A binder at this site must cover greasy side chains on helices and a loop while accommodating the charged groups beside them. Burying the former is generally favorable, whereas burying a charge without a partner is costly. The target is a NifU C-terminal domain-containing protein from Microbacterium, and the binder is a nanobody. All structures and effects described here are computed, not measured.

Target: MQMMSSLIAEVDAALGGLRTALEAGGYGLSVDDVQPDGTVQLAVTAGSEACEECVMPDDMLVLMAERAISERGLALGGVQLRKDWPGK

Starting binder: QVKLEESGGGLVQAGRSLRLSCAASEHIRNFEFIGWFRQAPGKERESVAVIISDDGYISYADSVKGRFTISRDNAKKTLYLQMNSLKPEDTAVYYCAALIIDRGPYLSWGQGTQVTVSS

A model of the two together, with the target as the first chain:
């Protein structure tokens, strides 16, 4: 039986390019969970050097993540984004 | 530095059409993301229509599907938004925005063009 950690790893790999771009700005991107209905829970974290107002809008992050996951052939139910830094 | 300049906005009656243009300083195919956003008075800026990544995948906001068409002309370095069957709720400042992912997670924005739809 394939474990949920395997699916999380596949989603994580699909997001590699987006993570690299975010890391250049001082942000982190992680996959918290893939829910039974296919919804992907993403977390964006900010380091002490990140510019909170400079990062792309939430709906764009969600759209880019959804597209990256779809391009990898993963038929998932969408993306929910959580931001984990001061003022969010 | 990517420079973006919108044009084609104006005052138009409901049910009519407008075509917006966004002139870019680089070829449109160079962007991992390029698209149109809008902001109505007192509201947050929202995505309208976008072209993403190498395969040219297009996404529309639900409120504009079937009425708006995004397109590009790489030779002219121009992005277009054809807006048909305009409604008063389409009234907003329309912005072009683009991303080159190798340069970080920050969008480049145009200055905006006003679209006003009268009933």
């Amino acid at each position: 039986m394939q474990m949920m950690s395997s699916l999380i790893a596949e989603v994580d790999a699909a997001l590699g390019g987006l993570r690299t771009a975010l890391e250049a700005g001082g942000y982190g991107l992680s996959v918290d969970d893939v829910q039974p209905d296919g919804t992907v829970q993403l977390a964006v974290t900010a380091g002490s050097e990140a510019c909170e107002e400079c990062v792309m809008p939430d709906d764009m992050l969600v759209l880019m993540a959804e597209r990256a996951i779809s391009e990898r052939g993963l038929a998932l139910g969408g993306v929910q984004l959580r931001k984990d830094w001061p003022g969010k | 530095q990517v420079k973006l300049e919108e044009s084609g906005g104006g005052l138009v009656q409901a049910g009519r059409s407008l075509r917006l243009s966004c002139a870019a300083s680089e070829h449109i195919r160079n962007f991992e993301f390029i698209g149109w956003f809008r902001q109505a008075p007192g509201k947050e800026r929202e995505s309208v229509a976008v072209i993403i990544s190498d395969d040219g995948y297009i996404s529309y906001a639900d409120s504009v599907k079937g009425r708006f068409t995004i397109s590009r002309d790489n030779a002219k370095k121009t992005l277009y938004l054809q807006m048909n069957s305009l409604k008063p709720e389409d009234t907003a400042v329309y912005y072009c925005a683009a991303l080159i992912i190798d340069r970080g997670p920050y969008l480049s924005w145009g200055q905006g063009t006003q679209v006003t739809v009268s009933s």

Numbering runs sequentially along each chain, not by an antibody scheme. Each design is one edit to the reference, the best binder so far.

## Design 1: L107F

How does L107F, in CDR3, rate as an edit?

Result: Neutral, most likely. The binder's Leu107 rests against target Met56, Pro57 and Met60. Phenylalanine keeps that hydrophobic character, but its placement is uncertain, so its contacts are unknown. Leucine stays.

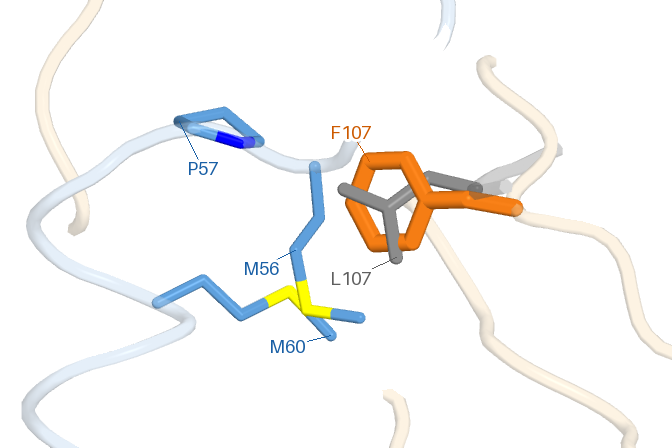
L107F laid onto the earlier pose near target Met56, Pro57 and Met60, with the old side chain gray, the new one orange and target residues blue. Throughout, dashed lines are the polar contacts of just the one model drawn; some don't hold up in repeat predictions, and the text doesn't count them.

## Design 2: F33K

Does F33K, in CDR1, compromise binding?

Result: Yes, predicted binding suffers. The binder's Phe33 lies against target Met60. The variant has no reliable pose, but a charged lysine is plausibly a poor partner for that greasy side chain.

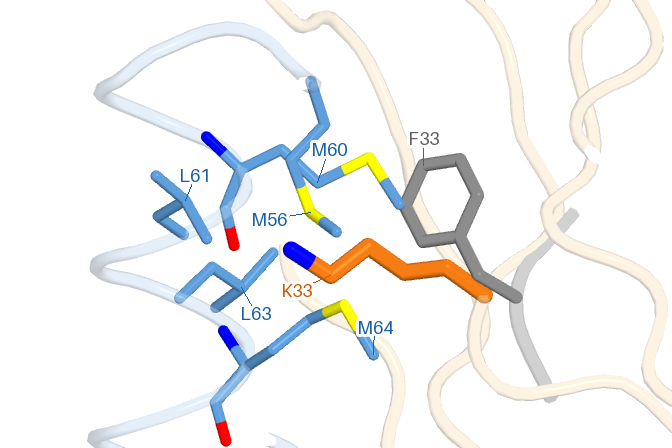
F33K laid onto the earlier pose, with target Met56, Met60, Leu63 and Met64.

## Design 3: Y106I

Could Y106I, in CDR3, cost the binder some grip?

Result: Yes, the modelled grip loosens. The binder's Tyr106 covers Cys54 and Val55 in the target's loop. The shorter isoleucine may not replace the ring's broad face, though no dependable pose confirms this.

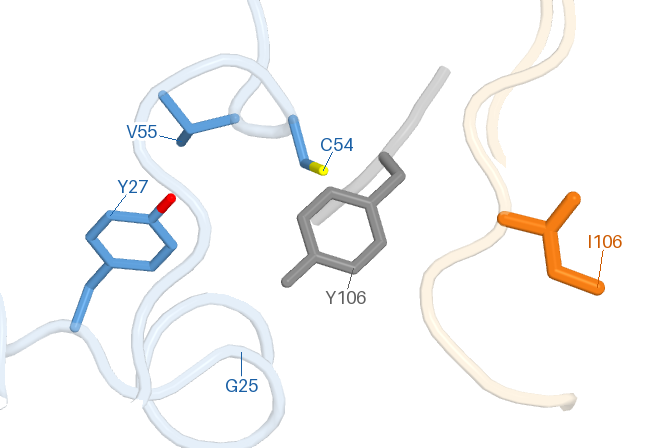
Y106I laid onto the earlier pose, with target Gly25, Tyr27, Cys54 and Val55.

## Design 4: Y57S

How should we judge Y57S, in CDR2?

Result: Harmful, most likely. The binder's Tyr57 leans on target Arg67, and aromatic rings pair well with arginine's flat, charged end. Serine probably offers too little surface, although the variant cannot be placed with confidence.

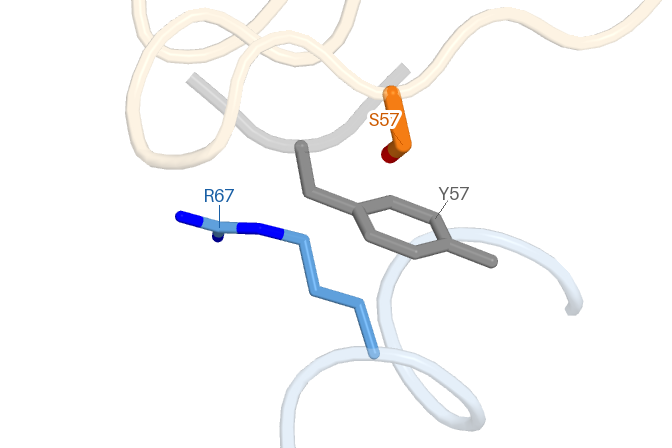
Y57S beside target Arg67.

## Design 5: D55Y

Is binding weakened by D55Y, in CDR2?

Result: Yes, it is predicted to weaken. The binder's Asp55 forms a salt bridge with target Arg67 while sitting near the like-charged Glu71. Tyrosine removes both attraction and repulsion. The pose is uncertain, but the attraction seems to matter more.

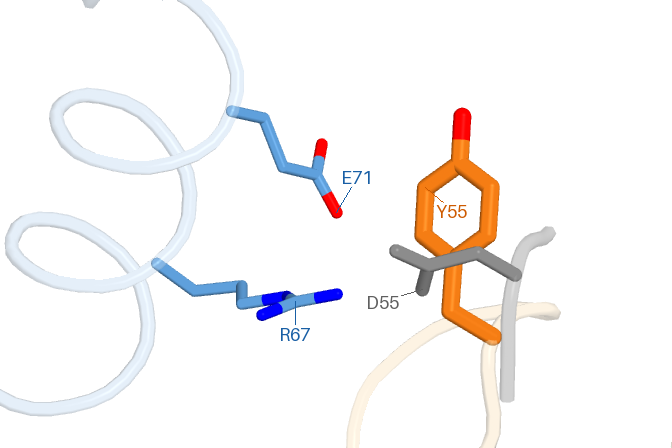
D55Y near target Arg67 and Glu71.

## Design 6: D55K

Might D55K loosen the binder's hold?

Result: Yes, the computed hold slackens. Lysine could in principle pair with target Glu71, but it gives up the salt bridge and may repel Arg67. No trustworthy pose emerges, and Asp55 stays.

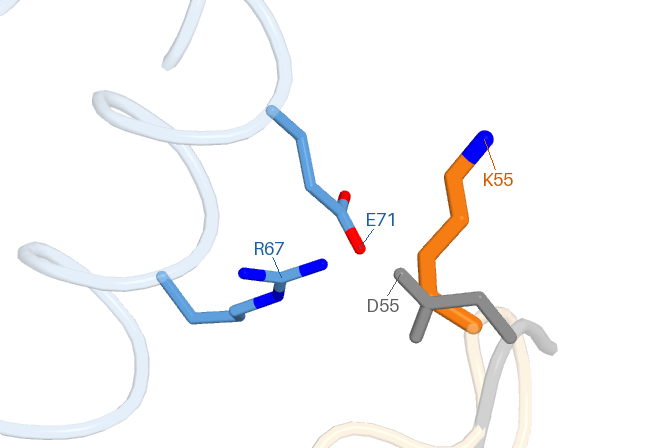
D55K laid onto the earlier pose, with target Arg67 and Glu71.

## Design 7: P105I

How does P105I, in CDR3, rate?

Result: Highly beneficial, by prediction. The binder's Pro105 touches target Ala21, Leu22 and Gly25 and makes a backbone hydrogen bond with Met56. Ile105 instead sits on Thr20 and Ala21, and the pose shifts.

The binder's Phe33 now reaches target Met56, and Leu107 reaches Cys54 and Val55. Meanwhile, binder Ile52, Ile101 and Tyr106 lose touch with target Leu63, Ala21 and Cys54, respectively. Replacing the rigid proline may let the whole binder settle better. This design becomes the reference.

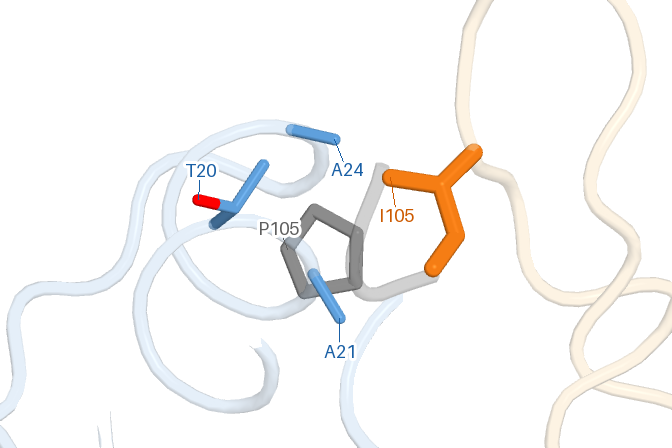
P105I with the old binder laid onto the new pose, near target Thr20, Ala21 and Ala24.

## Design 8: V50P

Does V50P, in CDR2, compromise binding?

Result: No, it strengthens predicted binding. Valine and proline both contact target Met60, and the binder's Ile52 gains contact with Arg67. Proline's compact ring may suit a tight space and help position CDR2. The edit joins the reference.

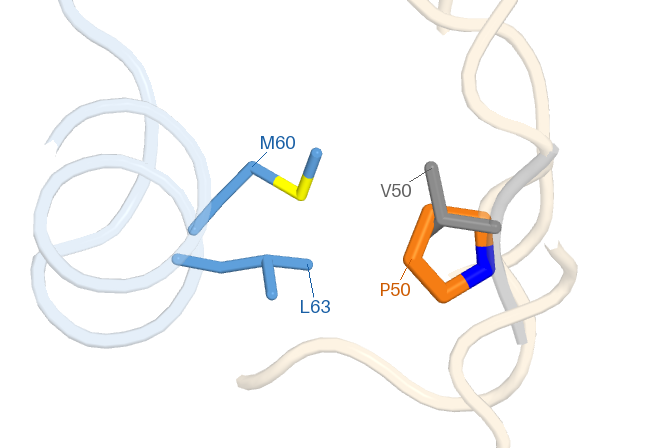
V50P near target Met60 and Leu63.

## Design 9: E32I

Could E32I, in CDR1, cost some grip?

Result: Yes, the modelled grip loosens sharply. The binder's Glu32 only grazes target Met64, whereas isoleucine presses against it, and binder Ser59 gains contact with Leu63. However, the binder's Leu107 leaves Val55, and Trp109 loses its hydrogen bond to the Glu53 backbone. The local gain seems to come at the expense of holding the target's loop.

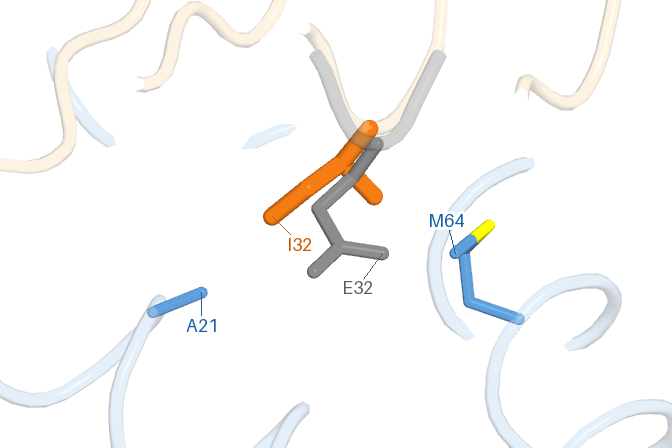
E32I near target Ala21 and Met64.

## Design 10: I52F

What is the verdict on I52F, in CDR2?

Result: Beneficial, most likely. The binder's Ile52 touches target Arg67, but phenylalanine also spans Met60, Leu63 and Met64. Its ring appears to fill out this hydrophobic helix face. A like-charge approach between binder Glu44 and target Asp58 also disappears. The edit is carried forward.

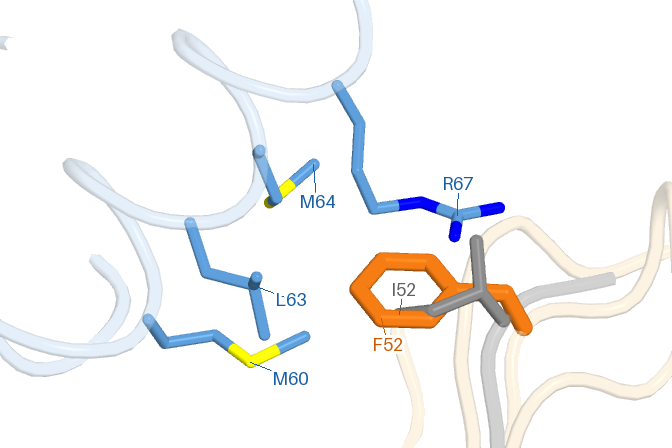
I52F against target Met60, Leu63, Met64 and Arg67.

## Design 11: L107I

Does binding suffer with L107I?

Result: Yes, severely, according to the prediction. Isoleucine keeps leucine's contacts with target Cys54 and Met56 and adds a backbone hydrogen bond to Cys54, but loses Val55. Binder Arg45 leaves Pro57, and the bond from Trp109 to Glu53 breaks. New contacts with target Met60 and Met64 and an eased repulsion at Asp59 do not compensate. Branching next to the backbone may spoil the fit along the loop.

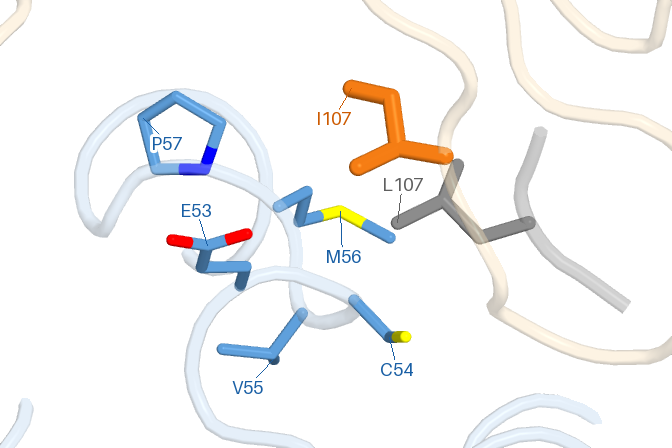
L107I beside the target loop from Glu53 to Pro57.

## Design 12: P50F

Could P50F weaken the grip?

Result: Yes, the predicted grip is far weaker. The binder's Pro50 sits against target Met60, where valine also fits. A large ring probably overcrowds the spot, though there is no reliable pose to inspect.

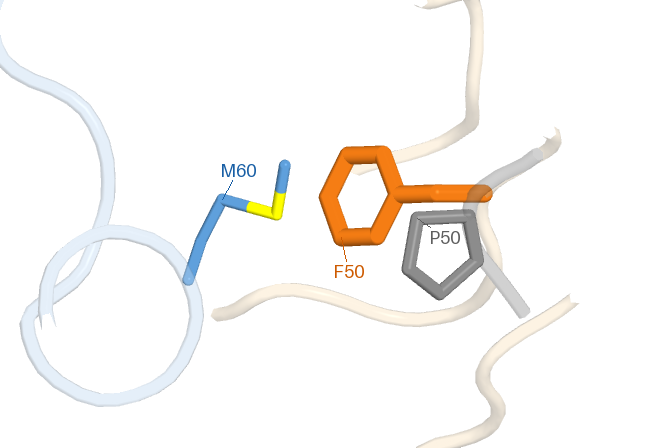
P50F beside target Met60.

## Design 13: S59E

How does S59E, in CDR2, rate?

Result: Neutral, most likely. The binder's Ser59 just brushes target Leu63. Glutamate makes fuller contact, and binder Glu32 settles against Met64, yet neither brings a clear benefit. Serine stays.

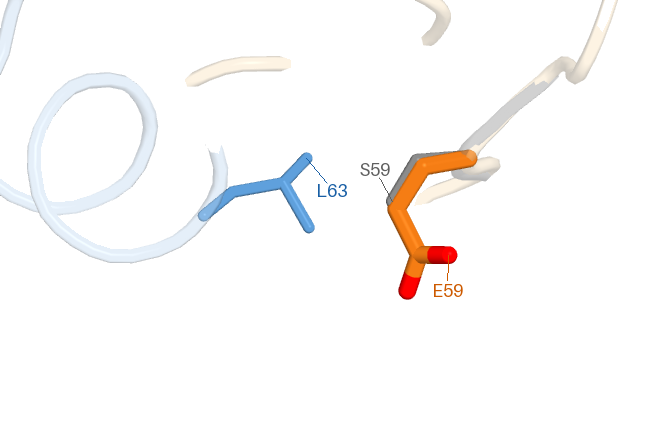
S59E beside target Leu63.

## Design 14: F52E

Does F52E compromise binding?

Result: Yes, predicted binding falls steeply. Glutamate might pair with target Arg67, but it cannot replace the ring's hydrophobic cover over Met60, Leu63 and Met64. That loss is the likely cause, although the pose is unresolved.

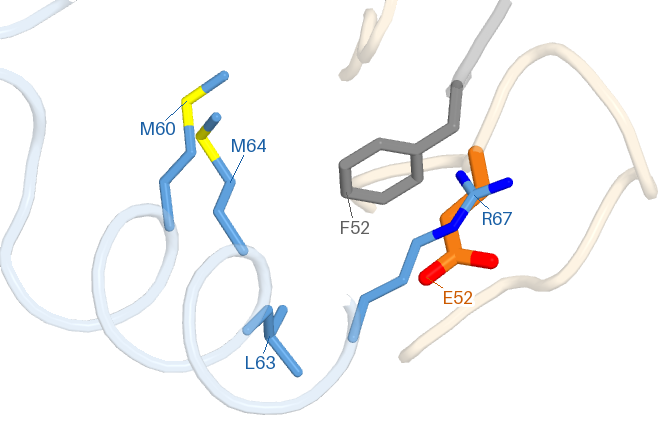
F52E near target Met60, Leu63, Met64 and Arg67.

## Design 15: L107W

Might L107W cost the binder its hold?

Result: Yes, much of the computed hold is lost. Tryptophan retains leucine's contacts with target Cys54, Val55 and Met56 and extends to Met60 and Met64, while binder Arg45 leaves Pro57. The contacts alone do not explain so large a drop. Shape may matter more than reach, and phenylalanine's neutral outcome predates the shift in pose.

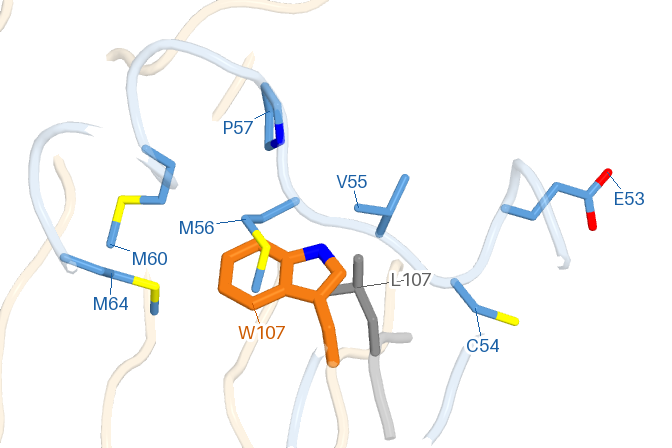
L107W with target Glu53 to Pro57, Met60 and Met64.

## Design 16: D55W

How should we rate D55W?

Result: Very harmful, most likely. The variant has no dependable pose. Like tyrosine and lysine, tryptophan cannot form the salt bridge with target Arg67, which suggests that this position needs its negative charge.

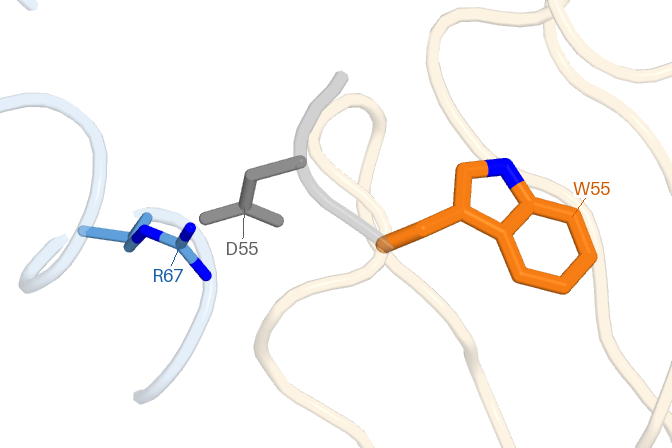
D55W beside target Arg67.

## What the target wants

The best binder is design 10, combining P105I, V50P and I52F. It is predicted to bind far better than the start, with a confidently modelled interface.

Final binder: QVKLEESGGGLVQAGRSLRLSCAASEHIRNFEFIGWFRQAPGKERESVAPIFSDDGYISYADSVKGRFTISRDNAKKTLYLQMNSLKPEDTAVYYCAALIIDRGIYLSWGQGTQVTVSS

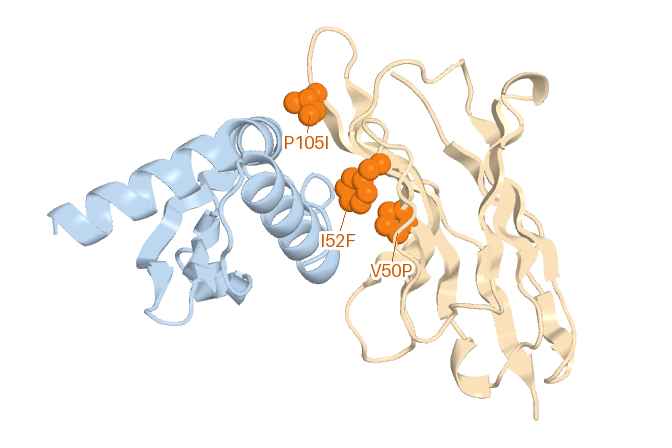
The final complex, with the target pale blue, the binder pale orange and side chains that differ from the start as orange spheres.

The predictions favor hydrophobic cover over the target's Met56, Met60, Leu63 and Met64, supplied by aromatic rings at binder positions 33 and 52 and a compact proline at 50. They favor isoleucine at 105 against target Ala21, and leucine at 107 along Cys54 to Met56. Tyrosine is preferred to isoleucine at 106, though that comparison comes from the starting pose.

Target Arg67 is best served by the binder's acidic Asp55 and aromatic Tyr57, with Asp54 adding a salt bridge. The binder's framework also contributes in the model, though it is unedited: Phe37, Arg45 and Trp109 meet target Pro57, Trp109 bonds to the Glu53 backbone, and Ser47 hydrogen-bonds to Asp59.

The predictions argue against lysine at binder position 33, glutamate at 52, bulk at 50, isoleucine at 32, isoleucine or tryptophan at 107, and giving up the acid at 55. Extra contact is no guarantee of improvement, especially when it disturbs the hold on the target's loop.